The target is a MoaD/ThiS family protein from the TACK group, possibly a single domain of it: MLGRAVRVVVRVYTSLREKLGWSSKEVEVAGERATLAQVLSSVEVLRDLVGERLLQDFIVLVNGRNARLLKGLETELADGDVVDVFPPAAGG

The starting design is a minibinder of 86 residues: PPLSERQIRRRARRIAEKVAEKLGLDGVESIDVDEDEDGIVYIIAKDFNGKSMIVRADVRNKEVLRVYDKDAEEPYEEPFTVDIED

Predicted starting complex, target first:
Amino acid sequence: MLGRAVRVVVRVYTSLREKLGWSSKEVEVAGERATLAQVLSSVEVLRDLVGERLLQDFIVLVNGRNARLLKGLETELADGDVVDVFPPAAGG
Amino acid sequence: PPLSERQIRRRARRIAEKVAEKLGLDGVESIDVDEDEDGIVYIIAKDFNGKSMIVRADVRNKEVLRVYDKDAEEPYEEPFTVDIED
């Protein structure tokens, strides 16, 4: 097994889809371990927002569970995990 | 026949309003809607106080599948049907 990586599917919604130009993307984190923070930092629109306020303003799910119910940005991800990112609703 | 975008958005708003009532939110100021798969949508809703929720719903069958609270209370995972007009 050459080069270890954790592969996570990131799905984005609403205005994030428009800003990014995709709805689903596989993110690869080199090494045997990946955190939610690492995965979100690899997404260009989110990179500068990664921090505790991200989870206060966005709803981020890991395999259908709100990350705030897990370890927040320090939540460890396994190969094949799915992350859903919902931005705050627009003003109308 | 498939639902139009207008029908999907109208049903989505009505579903969000029913869920907001159930959760004690202050109405529904705005929504964003994304289709996850045929007839299944995610509704991002905001009430008049700025509190947000996500509703996963089957708009064809007028059924709420799951509700996610921004404040990370327990998700509402039991499906239920809502009585809405087309």

Every structure and outcome here comes from computation, and none from a binding measurement.

The binder lays four strands against the target. In the middle of the site, binder Y42, I44, I54 and Y68 cover a largely nonpolar patch that includes target Y13, I59, L61 and F86. On one side, the binder's first strand meets target T14, R17 and the tail around A90. On the other, its fourth strand and the following loop reach target Q56, G64, N66 and R68. Each mutant is made from, and compared with, the best design so far, called the working design.

The first mutant combines D34->F with R56->E, and the model rates it less likely to bind. Binder D34, on the first strand, forms a salt bridge with target R17 and a hydrogen bond to the backbone of target T14, while binder R56 has no stable contact. Phenylalanine can make neither bond, a plausible cause, but the mutant cannot be placed reliably and either substitution could be responsible.

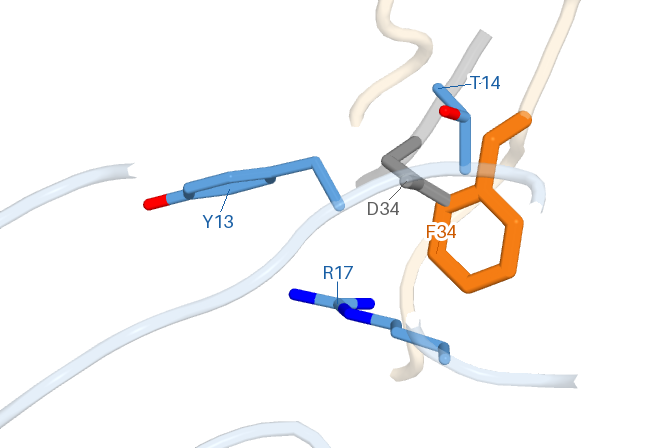
Binder D34->F is shown beside target Y13, T14 and R17, with the old side chain gray, the new one orange and target residues blue. The close-ups each come from a single predicted structure, whose polar contacts are dashed; the discussion ignores those that don't recur across predictions.

With I44->A and M53->L, the predicted chance of binding stays about the same. On the second strand, alanine loses the isoleucine's packing against target T14, F86 and A89; on the third, M53 was only grazing target I59. Binder K46 now rests on target A89, which may help offset the loss. The starting design remains the working design.

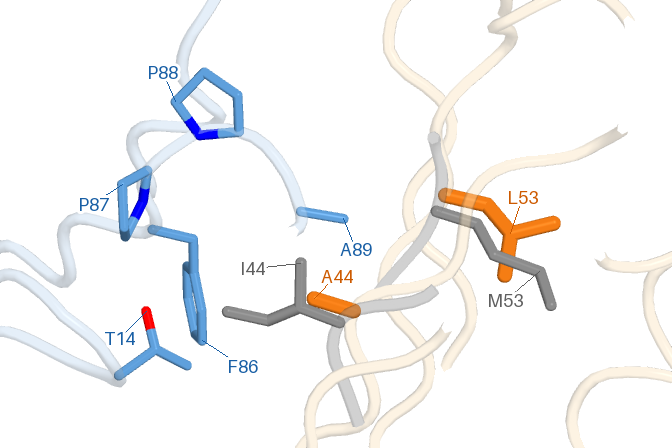
Binder I44->A and M53->L are shown with target T14, F86 and A89.

R66->N also leaves the modelled likelihood of binding essentially unchanged. The fourth-strand arginine donates a hydrogen bond to the backbone of target G64, whereas asparagine finds no lasting partner. That bond therefore seems dispensable. The substitution is not kept.

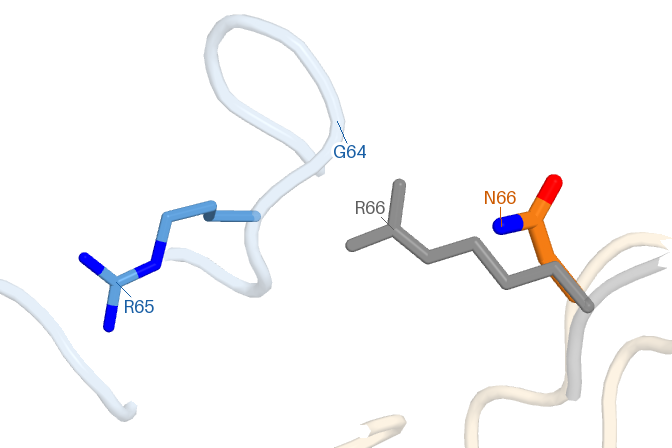
Binder R66->N is shown near target G64 and R65.

Pairing D32->N with R66->L makes binding less likely, by the model. First-strand D32 lies against target T14 and hydrogen bonds to the backbone of target A90. Asparagine keeps its shape but removes the charge and turns an acceptor oxygen into a donor group. Since binder position 66 has already tolerated a change, suspicion falls on position 32, although leucine is untested alone and the mutant has no dependable pose to inspect.

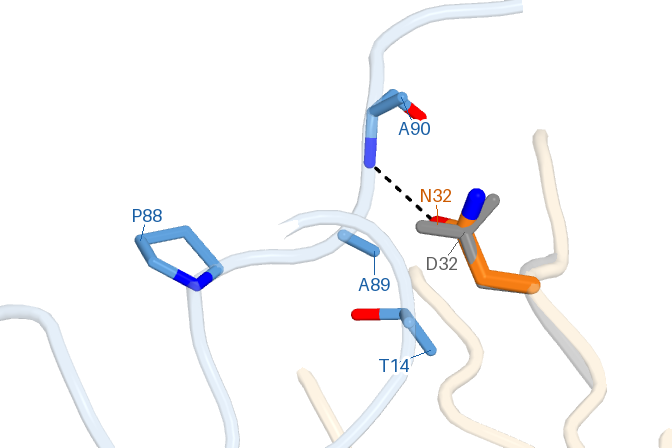
Binder D32->N is shown with target T14, A89 and A90.

The mutant carrying I44->V and I54->V is more likely to bind in the model. Each side chain loses a carbon while keeping the branched shape that suits a strand. Binder V44 gives up target T14 but still touches F86 and A89, and binder V54, on the third strand, still covers target I59 and F86. Nearby, binder K46 gains a hydrogen bond to the backbone of target A89. A lower surface may let the target settle more comfortably, though neither valine can be credited separately. Both enter the working design.

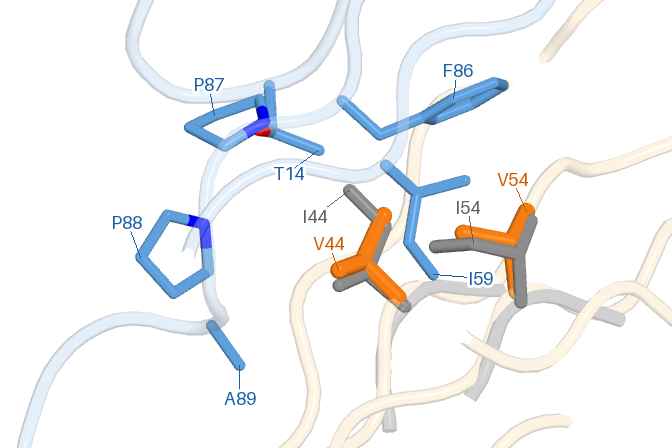
Binder I44->V and I54->V are shown with target T14, I59, F86 and A89.

V44->Y gives a design predicted to be far less likely to bind. Valine fits against target F86 and A89, and with tyrosine the model no longer settles on a bound arrangement. Isoleucine, alanine and valine have all been accommodated here, so the ring is probably too large for the space.

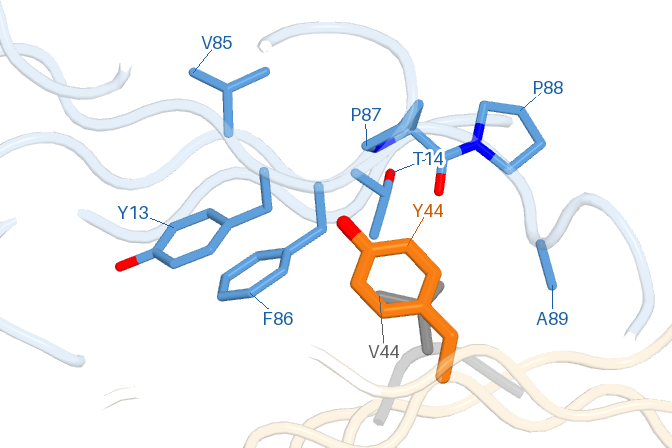
Binder V44->Y is shown among target Y13, T14, F86 and A89.

After S52->R, the computed likelihood of binding drops sharply. The third-strand serine only brushes target I59 and P88. Arginine hydrogen bonds to the backbone of target Q56 and D57 and lies against D57 and P88, but binder K46 loses its bond to target A89. Added contacts need not make a better interface: the long side chain may disturb the seating of the target's tail.

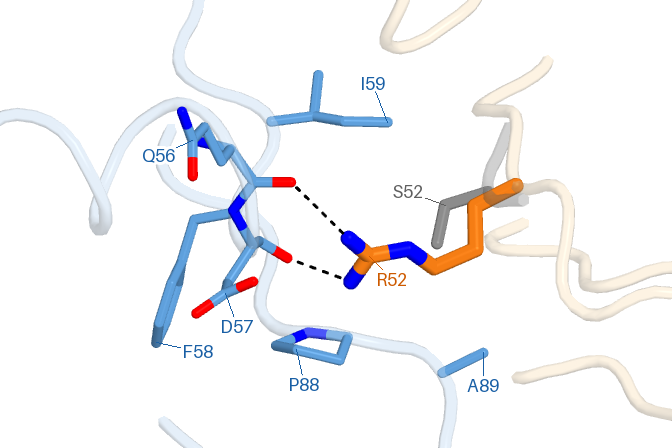
Binder S52->R is shown with target Q56, D57, I59 and P88.

The model finds the Y42->W mutant more likely to bind. Both rings, projecting from the second strand, sit against target Y13 and F86, and the broader indole probably covers these aromatic residues more fully. Binder D36 also picks up a salt bridge with target R17, which may contribute. W42 is carried forward.

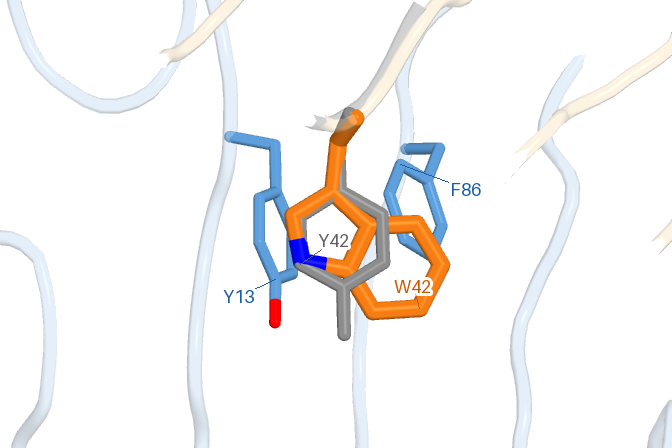
Binder Y42->W is shown beside target Y13 and F86.

Together, A45->R and E74->D make binding much less likely in the prediction. Second-strand A45 has only a glancing contact with target A89, and E74, in a binder loop, forms a salt bridge with target R65. Arginine could crowd the binder's own fold, or the shorter aspartate could fall short of its partner. With no trustworthy pose for the mutant, the cause stays open.

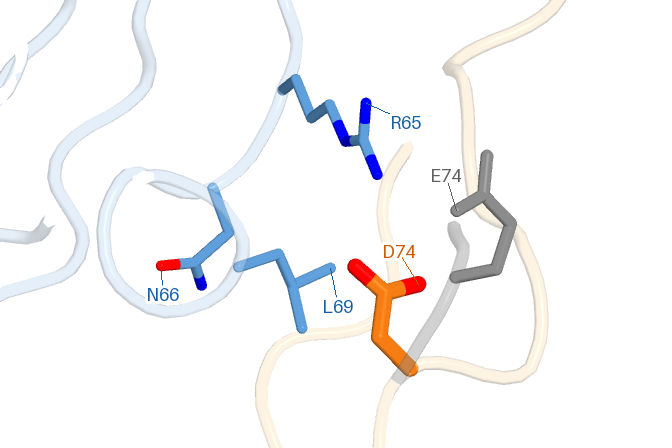
Binder E74->D is shown with target R65, N66 and L69.

D32->E lowers the modelled chance of binding. Glutamate retains the packing against target T14 and A89 and the bond to the A90 backbone, and it adds a hydrogen bond to T14. Those local contacts do not explain the decline. Further along the strand, however, binder D36 loses its salt bridge with target R17, so the extra length may nudge the strand out of its preferred position.

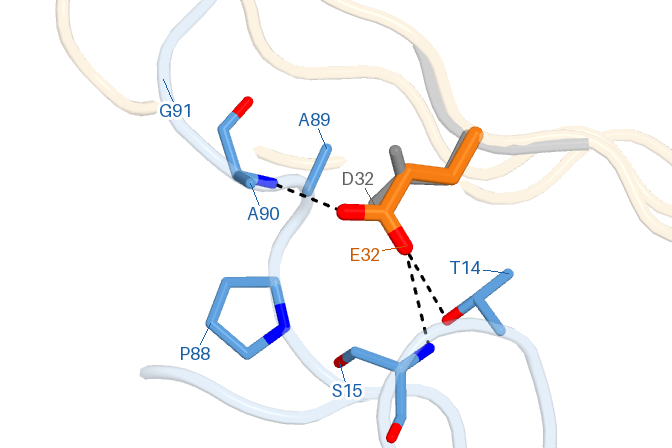
Binder D32->E is shown with target T14, A89, A90 and G91.

With S30->A and K70->Q, the design becomes more likely to bind, by the model. On the first strand, serine lies against target G91 and G92, whereas alanine meets target A89, a natural match of small nonpolar groups. Binder K46 now packs against A89 too. In the loop, glutamine preserves the lysine's hydrogen bond to the target Q56 backbone and its main-chain bond to target R68, while its packing moves from target Q56 to I59. Removing a positive charge near target R68 might also help. The effects cannot be separated, and both substitutions join the working design.

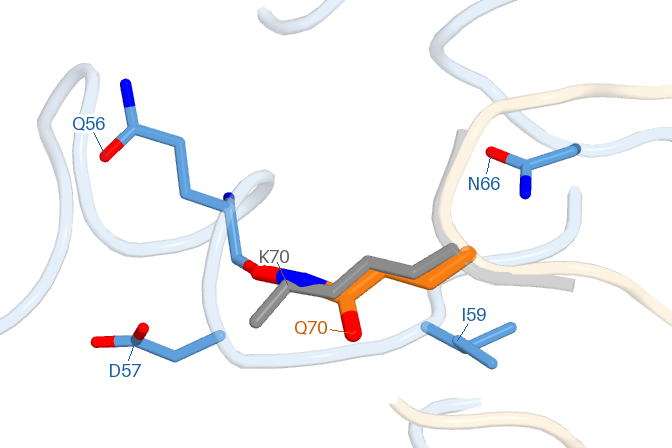
Binder K70->Q is shown with target Q56, D57, I59 and N66.

The D71->Y mutant is predicted to be about as likely to bind as the working design. The loop aspartate forms a salt bridge with target R68, which tyrosine merely skims. Salt bridges exposed to water often contribute little, and that may be the case here. D71 stays.

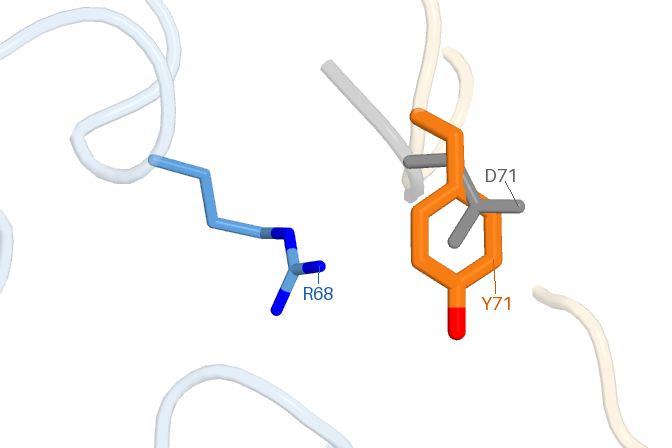
Binder D71->Y is shown beside target R68.

Combining D34->E with V54->W leaves the binder far less likely to bind in the model. Glutamate reproduces the aspartate's contacts with target T14 and R17. Tryptophan keeps target F86 but loses I59, and across the interface binder A30 leaves target A89 while binder D32 loses a bond to the target G91 backbone. This pattern suggests that a bulky central residue props the surfaces apart, though the longer acid may share the blame.

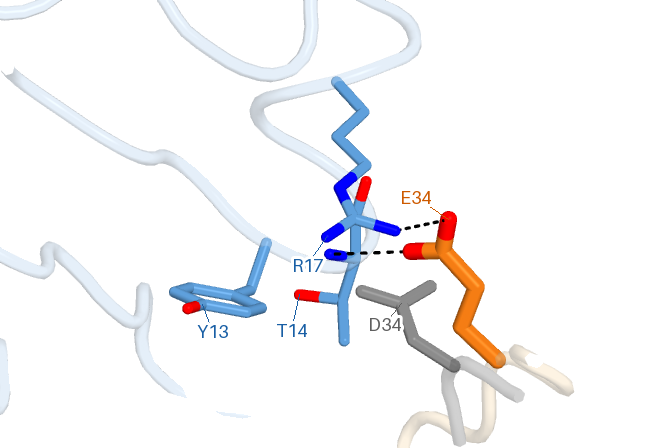
Binder D34->E is shown with target Y13, T14 and R17.

D32->Y greatly reduces the predicted likelihood of binding. Aspartate accepts hydrogen bonds from the backbone of target A90 and G91. Tyrosine lies against target T14, A89 and A90 but makes neither bond, and binder A30 loses touch with target A89. The tail's exposed backbone amides seem to need a compact acceptor more than a ring to cover them.

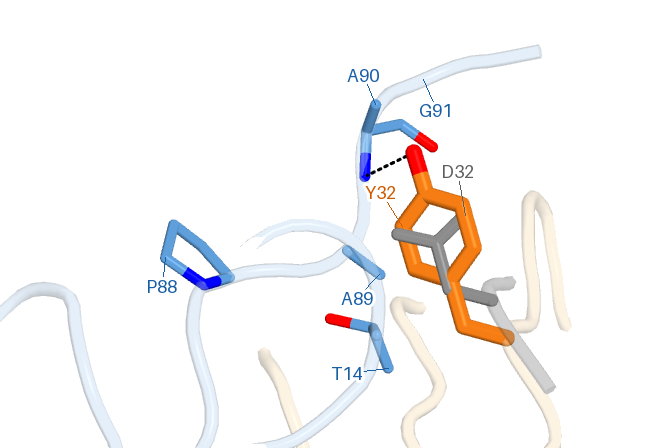
Binder D32->Y is shown with target T14, A89, A90 and G91.

When D32->E comes with D34->F, the model judges binding far less likely. Glutamate touches only target T14, without the bonds to the tail. Phenylalanine rests against target Y13, T14 and R17, but the salt bridge and the bond to the T14 backbone are gone. The whole binder shifts, and its A30, V44 and K46 lose contacts with target A89. The original aspartates probably help hold the sheet in position.

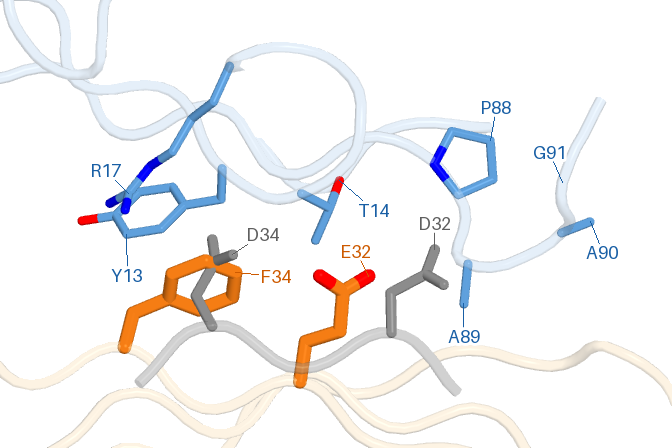
Binder D32->E and D34->F are shown with target Y13, T14, R17 and A90.

K46->R makes no appreciable difference to the computed chance of binding. From the second strand, either basic side chain can donate a hydrogen bond to the backbone of target A89, although arginine lacks the lysine's packing there. Preserving the bond may be sufficient. The working design keeps K46.

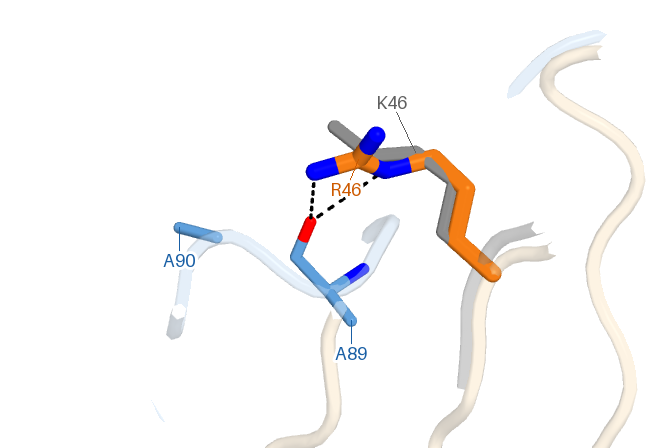
Binder K46->R is shown beside target A89 and A90.

With A30->I, the design is much less likely to bind, according to the model. Alanine sits against target A89, and the isoleucine mutant yields no convincing placement. Serine and alanine both fit here, so a larger, branched side chain probably takes up room that the target's tail needs.

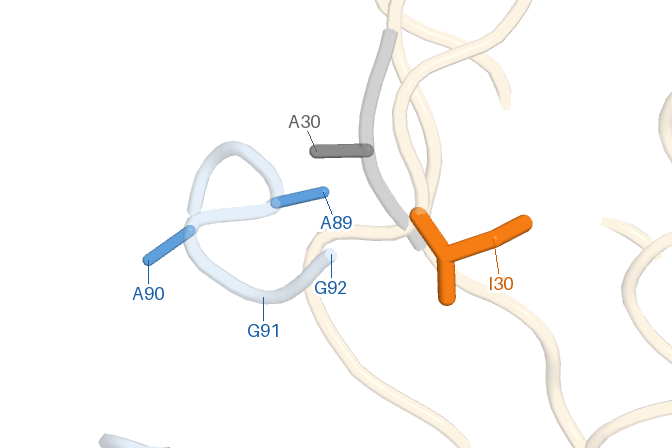
Binder A30->I, laid onto the earlier design's pose, is shown with target A89, A90, G91 and G92.

The best design overall carries S30->A, Y42->W, I44->V, I54->V and K70->Q: PPLSERQIRRRARRIAEKVAEKLGLDGVEAIDVDEDEDGIVWIVAKDFNGKSMVVRADVRNKEVLRVYDQDAEEPYEEPFTVDIED

By the model, it is far more likely to bind than the starting design, and its interface is predicted with confidence.

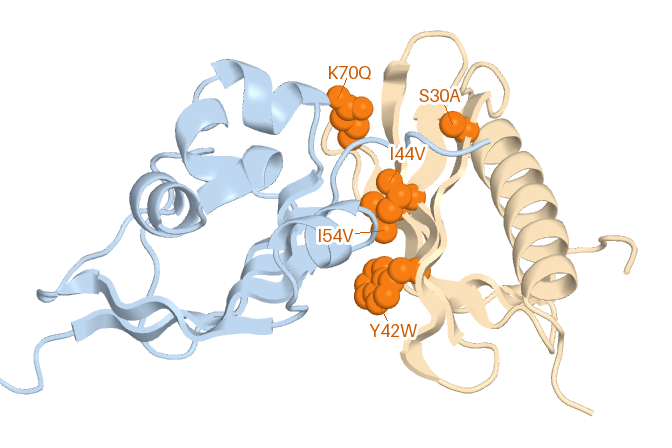
The whole final complex is shown with the target pale blue, the binder pale orange and the side chains that differ from the start as orange spheres.

For this target, the predictions favor a low, nonpolar centre beside a broad aromatic ring: valines at binder positions 44 and 54 over target I59, F86 and A89, and tryptophan at binder position 42 against target Y13 and F86. Along the target's tail, they favor a small residue at binder position 30, aspartate at 32 to accept backbone hydrogen bonds, and lysine or arginine at 46 as a donor. Binder D34 suits target T14 and R17, though it is never changed alone. On the opposite flank, binder Y68 covers target L61 and binder Q70 reaches target Q56 and I59, while the side-chain bonds of binder R66 and D71 appear optional.

The predictions argue against bulk at binder positions 30, 44 and 52, and probably 54, against lengthening D32, and against trading the first strand's aspartates for rings. Above all, they favor leaving room for the target's tail and keeping the hydrogen bonds to its backbone.